# Reshaping a nanobody against a VapC toxin

The surface this nanobody covers lies mostly at the C-terminal end of its target, a bacterial VapC family toxin from a type II toxin-antitoxin system. It takes in a short helix, the loop and tail that follow, and parts of a neighboring loop and helix.

The target sequence: MRLLLDTVAFIWLVDGNTRLVESARAAITDPANELYLSAASAWEIAIKYELGRLRLRVPPHEYVVEQRRLHRINSLPITEESTLQVGKLPGLHRDPFDRILVAQAIVEGLTIVTSDRLVSMYPVRVIW

The starting nanobody: QVQLVESGGGSVQPGGSLRLSCVVSGYGIIILAAGWFRQVPGKGLEWVSGIIWEDDKTYYADSVKGRFTISQDNAKNTVYLQMNSLKPEDTAMYYCAAWVRDYDSGYERKYWGKGTQVTVSS

Predicted complex (target, then binder):
Amino acid sequence: MRLLLDTVAFIWLVDGNTRLVESARAAITDPANELYLSAASAWEIAIKYELGRLRLRVPPHEYVVEQRRLHRINSLPITEESTLQVGKLPGLHRDPFDRILVAQAIVEGLTIVTSDRLVSMYPVRVIW
Amino acid sequence: QVQLVESGGGSVQPGGSLRLSCVVSGYGIIILAAGWFRQVPGKGLEWVSGIIWEDDKTYYADSVKGRFTISQDNAKNTVYLQMNSLKPEDTAMYYCAAWVRDYDSGYERKYWGKGTQVTVSS
Repeated sequence: MRLLLDTVAFIWLVDGNTRLVESARAAITDPANELYLSAASAWEIAIKYELGRLRLRVPPHEYVVEQRRLHRINSLPITEESTLQVGKLPGLHRDPFDRILVAQAIVEGLTIVTSDRLVSMYPVRVIW
Repeated sequence: QVQLVESGGGSVQPGGSLRLSCVVSGYGIIILAAGWFRQVPGKGLEWVSGIIWEDDKTYYADSVKGRFTISQDNAKNTVYLQMNSLKPEDTAMYYCAAWVRDYDSGYERKYWGKGTQVTVSS
């Protein structure tokens, strides 16, 4: 499978947080699966860190790049096609970071790793 | 293995009603969310309605609000779509989808039915 981690799943993976359930962790660690983290998630992490809402041992630039490398996670850039797909989504989420992740998964044919059950209401594959 | 089977599709005149059913089967499954999607040939998949199983929260696309009602019967592992005041624009293949924790895979994931045709002819 080609997996797109949502932002919180990435953070929980890095922290060893048990809120990342064993089935999601098993999917992430399966070498048959390709892993992706959106540039939008990197942006969200940077914003939360700046606002004091996310504590990191190193700045976001170092955190994201190193943890992606350690966990074999590819960076997923945001394309014009993906941004324009956002306007076609039903109004289930208001957060632009959530909306762009869904749009990227639709355009790129990715499965989203997320605990957010509302994501299942989009025409996208989900796993947790 | 998890399976979704839709039923209740058919042909109806404008203004008519249909009730779609989707039975979710599998050993030891827990349904977490379910929904209905539709597709007109040559167009993308459109979300119609969804329900969160635990708290019965319902969600509707703007195009169907007030006309369609989603509901669930937990004892039968079944999700329904009551479609009233049907319009020619509602003509499509209707697909059931469910977010399920299945016993065999141990994952929570979205499963799809094969679809049921709804035709509203003027």

Residues are numbered sequentially along each chain, with no antibody numbering scheme. All structures here are computed, and every binding outcome is inferred from them without any measurement.

At the start, the nanobody's CDR1 and CDR2 meet the target helix bearing R117 and M121. Framework residues F37, L45 and W47 cover target loop residues including P90, L92 and P123, while CDR3 reaches the target's tail, which ends at W128. Each step mutates the working design, the best so far, and is compared with it.

## G50S and K110Q

What happens with G50S in CDR2 and K110Q in CDR3? Predicted affinity falls sharply. Binder G50 only grazes target M121, but K110 hydrogen-bonds to the backbone of target S120 and Y122. Glutamine is shorter and uncharged, so it may not reproduce those bonds, although either mutation could be responsible. The variant has no reliable modelled pose and is dropped.

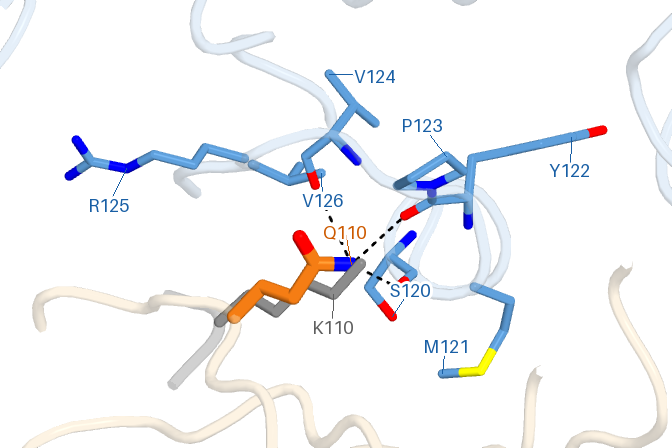
K110Q near target S120 and Y122, with the old side chain gray, the new one orange and target residues blue. In every panel, a dashed line is a polar contact in that particular model; only those that persist from model to model count as bonds in the text.

## Y107R and K110I

How do two CDR3 mutations, Y107R and K110I, fare? The variant is a far poorer predicted binder, with no dependable pose. Binder Y107 rests against target S23 and I127, where arginine would bring a charge to a partly hydrophobic patch. Isoleucine's side chain cannot make the hydrogen bonds of K110. Either could matter, and neither is kept.

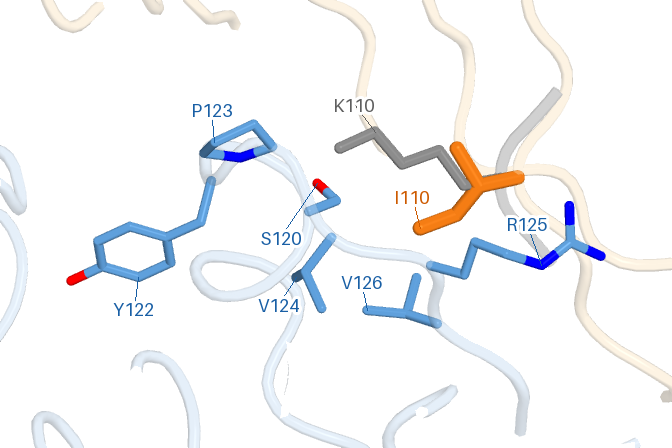
K110I, laid onto the earlier design's pose, near target S120, Y122 and V124.

## W53L and Y107L

What if W53L and Y107L replace two aromatics with leucine? Predicted binding is stronger. Binder position 53, in CDR2, has no lasting target contact before or after. L107 keeps the tyrosine's contacts with target S23 and I127, and binder E108 gains a salt bridge to target R117. A smaller hydrophobic residue may let CDR3 settle differently, but neither mutation is tested alone. Both enter the working design.

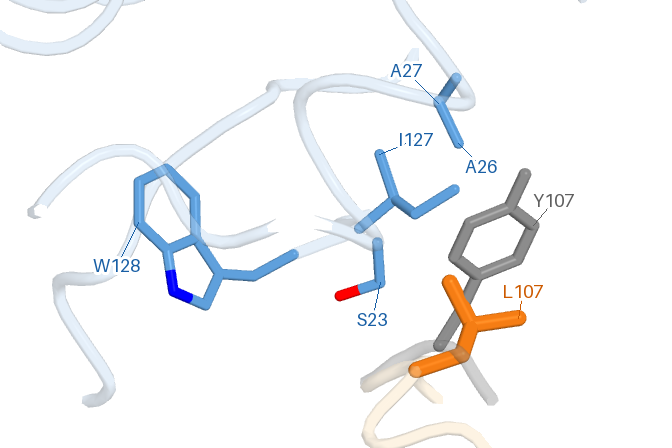
Y107L beside target S23 and I127.

## A34Q

Is there room for A34Q in CDR1? The mutation is predicted to impair binding and is left behind. Like alanine, glutamine only brushes target M121. Meanwhile, binder W99 trades target T114 and D116 for I127 and W128, and binder G106 gains a backbone hydrogen bond to target S23. The larger polar side chain may disturb CDR3 indirectly.

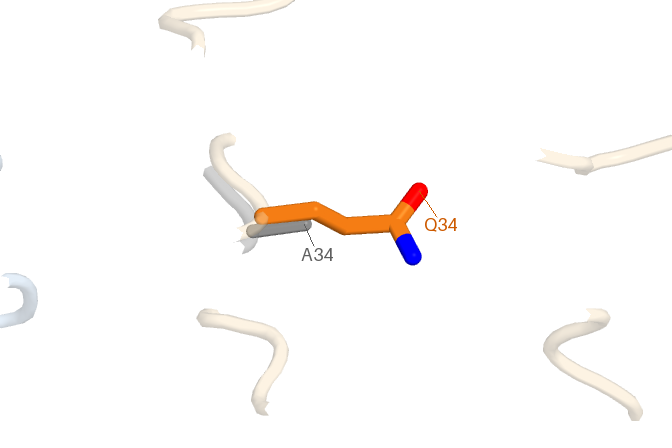
A34Q, with no target residue close enough to be drawn.

## A33L, E108T and R109K

What comes of combining A33L in CDR1 with E108T and R109K in CDR3? The result is predicted to bind far worse, lacks a convincing pose and is discarded. Binder E108 pairs its backbone with target W128 and its charge with target R117, a salt bridge threonine cannot make. Binder A33 and R109 make only slight contact, though leucine could crowd the target helix. The three effects cannot be separated.

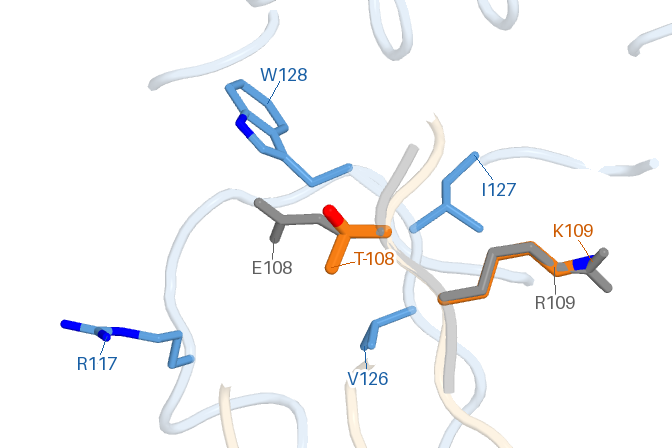
E108T and R109K near target R117, V126, I127 and W128.

## W99K and R101K

Does CDR3 take to the lysines of W99K and R101K? Predicted affinity falls steeply, and no pose is trustworthy. Binder W99 lies against target T114, D116, R117, S120 and V126, while binder R101 sits near the like charge of target R117. The pair adds another positive charge near that arginine, which may be unfavorable. The working design stays as it is.

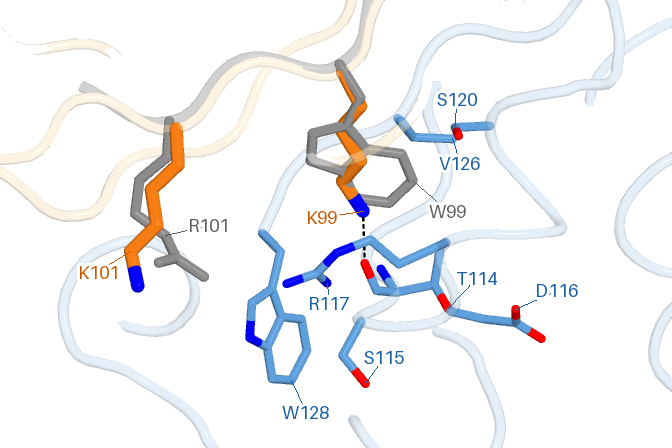
W99K and R101K near target D116, R117 and S120.

## G50S, I51L and L107F

How about G50S and I51L in CDR2, with L107F in CDR3? Predicted binding is much weaker, with no reliable pose, so all three are dropped. Binder G50 and I51 only skim target M121. Phenylalanine restores a ring beside target S23 and I127, but the start held tyrosine there and still docked. That suggests a problem in CDR2, without proving it.

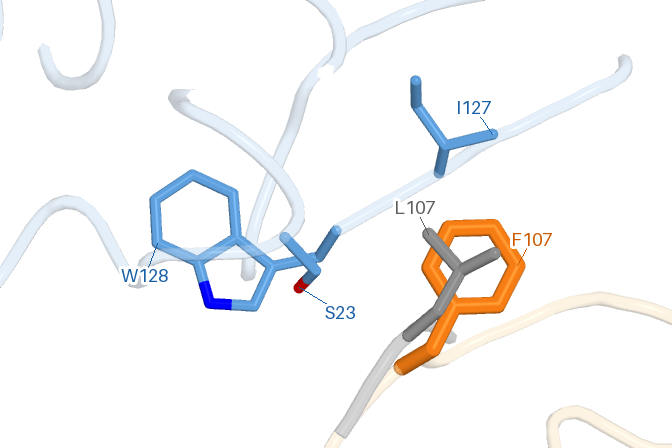
L107F near target S23, I127 and W128.

## E54V

What does E54V do in CDR2? Predicted affinity is about the same, and the mutation is not adopted. The glutamate's salt bridge to target R117 disappears and valine makes no lasting contact, while binder G106 gains a backbone hydrogen bond to target S23. The bridge seems dispensable here, perhaps because binder E108 also pairs with that arginine.

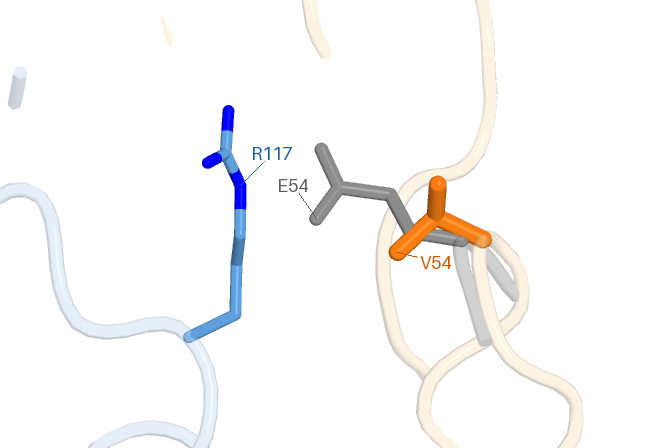
E54V beside target R117.

## I52Y

Can CDR2 accommodate I52Y? This single mutation makes a far poorer predicted binder and is rejected. Binder I52 nestles against target R117, L118 and M121, whereas the tyrosine variant finds no dependable pose. A compact aliphatic side chain probably fits this face of the helix where a long ring with a hydroxyl does not.

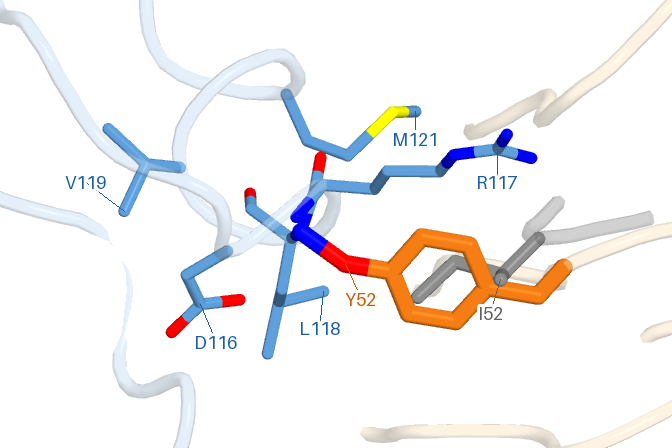
I52Y near target R117, L118 and M121.

## E54Y, W99L and K110F

What follows from E54Y, W99L and K110F together? They are predicted to impair binding severely, leaving no credible pose. The side chains lost are binder E54, which bridges to target R117, the broad ring of W99, and K110, which here hydrogen-bonds to the backbone of target S120, Y122 and V124. This step cannot single out a cause, and the set is discarded.

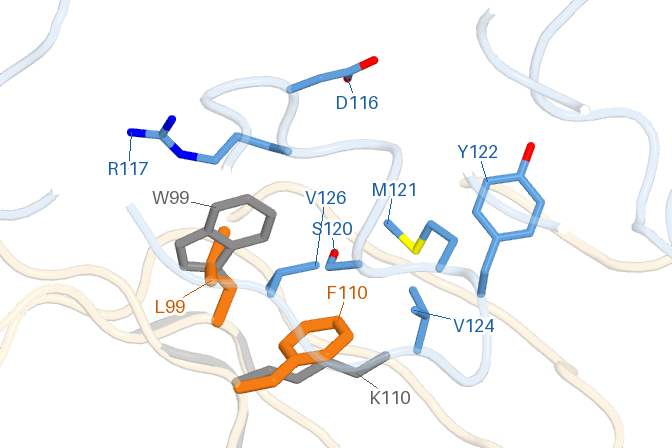
K110F and W99L, laid onto the earlier design's pose, near target R117, S120 and Y122.

## W99L

And W99L by itself? Predicted affinity rises, and the mutation joins the working design. Leucine keeps contact with target R117 and S120 but gives up T114, D116 and V126, while binder Y59 gains contact with target M121. Less bulk may let the nanobody sit more comfortably on the helix. The previous step's loss therefore seems to require E54Y, K110F or both.

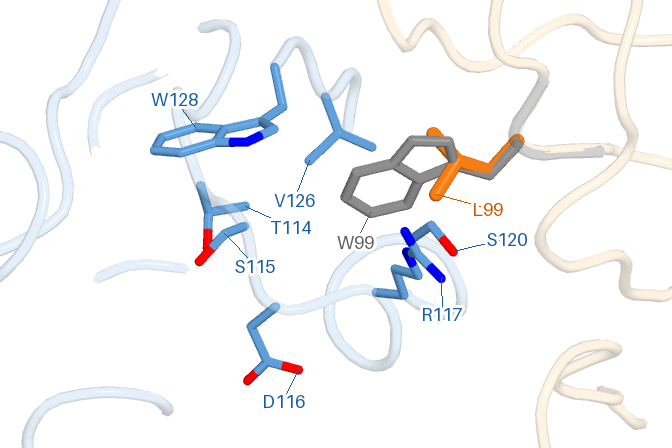
W99L beside target R117, S120 and V126.

## A33V, S105G and L107E

Where do A33V, S105G and L107E lead? The variant is predicted to bind much worse and is set aside. Binder V33 presses on target R117 and M121, but G105 and E107 let go of target S23. The pose shifts: binder L32 loses target R117, and binder F37 loses target Y122 and P123. Added bulk at 33 or charge at 107 could be the cause.

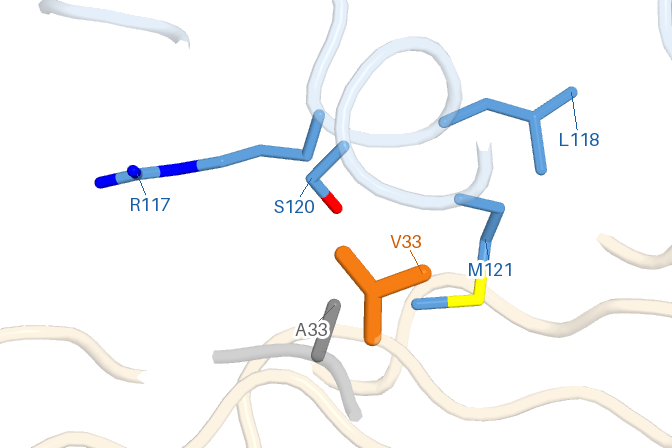
A33V near target R117, S120 and M121.

## I30T

Does I30T in CDR1 make a difference? Predicted binding is essentially unchanged. Neither isoleucine nor threonine holds a contact with the target, which probably explains the indifference. The working design retains I30.

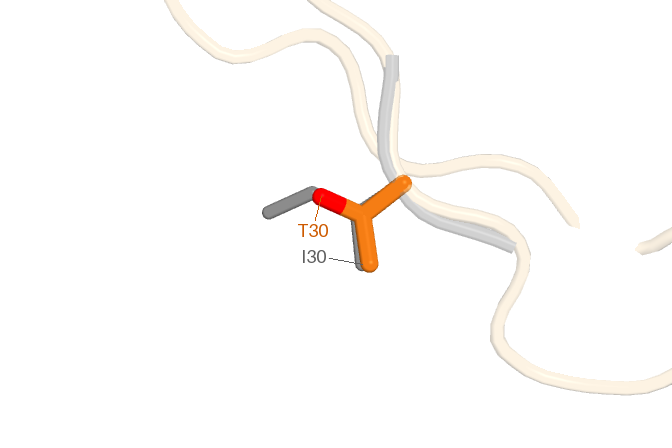
I30T, with no target residue near enough to be shown.

## R109E

What about reversing a CDR3 charge with R109E? Predicted affinity holds about level, and R109 stays. The arginine only grazes target V126 and I127. Glutamate does the same and also brushes target R125, but forms no salt bridge, so the opposite charges seem to earn little.

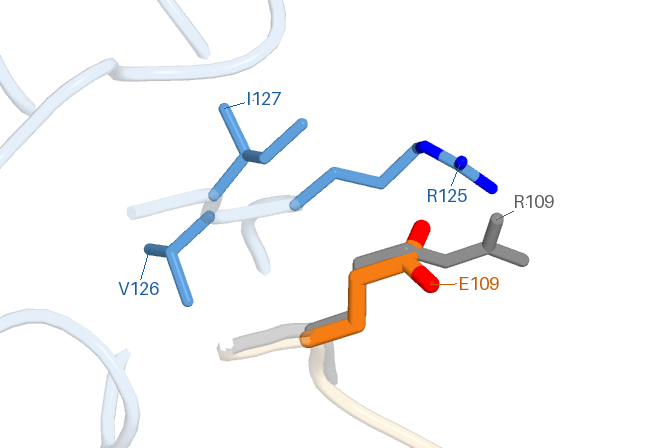
R109E alongside target R125, V126 and I127.

## A34D and G106L

How does the nanobody respond to A34D and G106L? Predicted binding is far weaker, and neither is carried forward. Binder D34 still only skims target M121. L106 loses the glycine's backbone hydrogen bond to target S23, and binder E54 loses its salt bridge to target R117. The CDR3 loop may need glycine's flexibility, or position 34 may tolerate aspartate poorly, as it does glutamine.

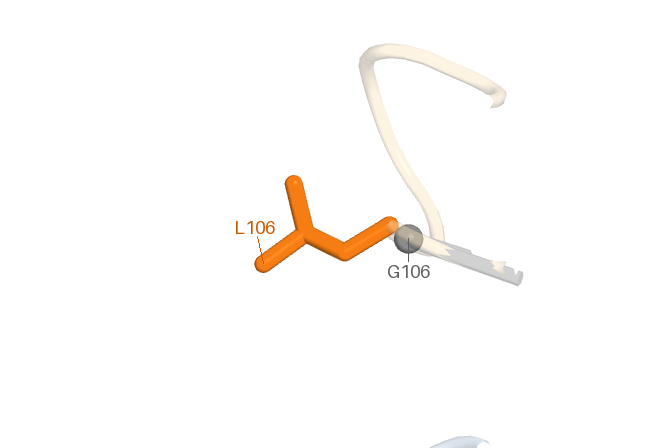
G106L, with no target residue within drawing range.

## L99S, E108S and K110F

What happens when CDR3 takes L99S, E108S and K110F? This is a better predicted binder, and it becomes the working design. Binder S99 touches only target S120. S108 gives up the salt bridge to target R117 and pairs its backbone with target V126 instead of W128, which now pairs with binder G106. F110 exchanges the lysine's hydrogen bonds for packing against target Y122 and P123.

Elsewhere, binder A33 settles onto target S120 and M121, while binder L32 loses target R117 and binder F37 loses target M121 and Y122. CDR3 appears to have slid along the target's tail. No one mutation can take the credit, and since K110F also appeared in a much poorer predicted binder, its value probably depends on its neighbors.

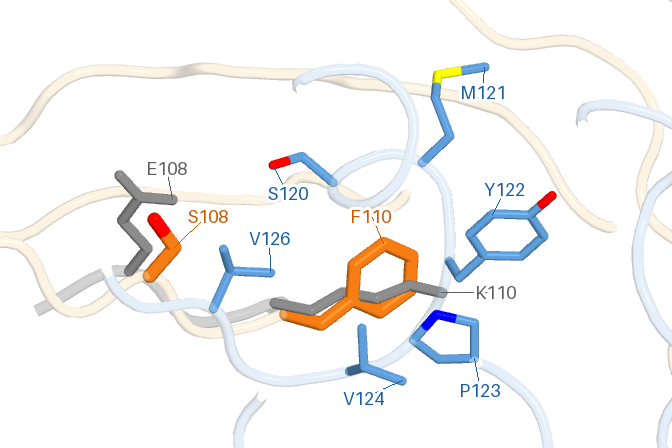
K110F and E108S near target Y122, P123 and V126, with the old binder laid onto the new pose.

## F110A

What does trimming that side chain with F110A do? Predicted affinity falls drastically, so F110 stays. Alanine is too short to replace the ring against target Y122 and P123, and no reliable pose remains. This arrangement of CDR3 seems to lean heavily on that packing.

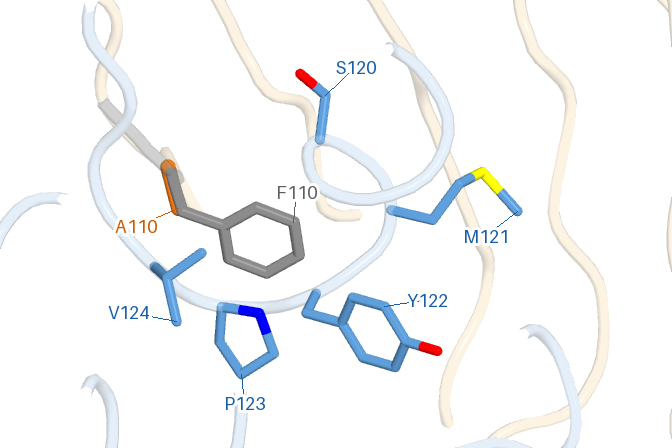
F110A, laid onto the earlier design's pose, near target Y122 and P123.

## G50Y, S99D and F110L

How do G50Y, S99D and F110L fare together? They are predicted to bind far worse, without a convincing pose, and are dropped. Tyrosine adds bulk near target M121, aspartate puts a charge beside target S120, and leucine removes the ring from target Y122 and P123. Any of these might be responsible.

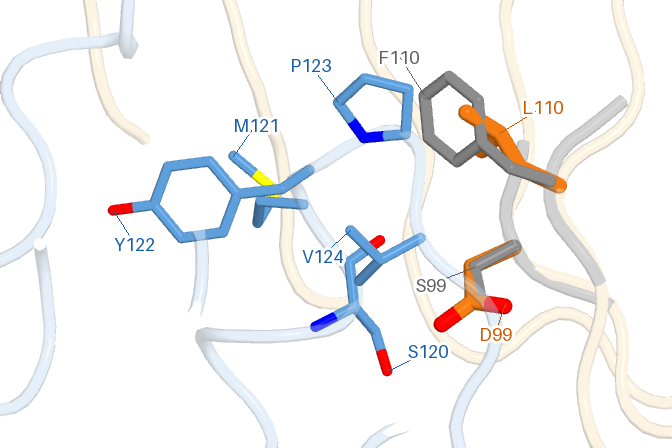
F110L and S99D, laid onto the earlier design's pose, near target S120, Y122 and P123.

## The resulting nanobody

The best design overall carries W53L, W99S, Y107L, E108S and K110F. It is predicted to bind far better than the start, with a confidently modelled interface.

Its sequence: QVQLVESGGGSVQPGGSLRLSCVVSGYGIIILAAGWFRQVPGKGLEWVSGIILEDDKTYYADSVKGRFTISQDNAKNTVYLQMNSLKPEDTAMYYCAASVRDYDSGLSRFYWGKGTQVTVSS

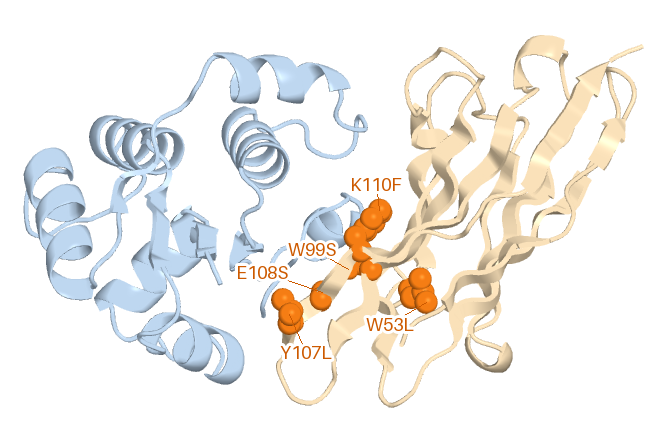
The whole final complex, with the target pale blue, the binder pale orange and side chains that differ from the start as orange spheres.

## What this target wants

On the target helix at R117, L118 and M121, the predictions favor a compact aliphatic residue at binder 52, flanked by A33 and Y59. Binder W47 covers target P90 and L92. The salt bridge from binder E54 to target R117 persists, but seems optional where it is tested alone. Binder 99 does well with a smaller, uncharged side chain against target S120.

Along the target's tail, the predictions favor backbone pairing, from binder S108 to target V126 and from binder G106 to target W128, whose backbone also hydrogen-bonds with binder R101. Leucine at binder 107 suits target M1 and I127. With serines at 99 and 108, binder 110 wants a large hydrophobic side chain, here phenylalanine, against target Y122 and P123.

The clearest things to avoid are tyrosine at binder 52, glutamine at 34 and alanine at 110. Larger residues at binder 33, 50 or 106 and charges at 99 or 107 also accompany weaker predicted binding, though only in combinations, so those warnings are less certain.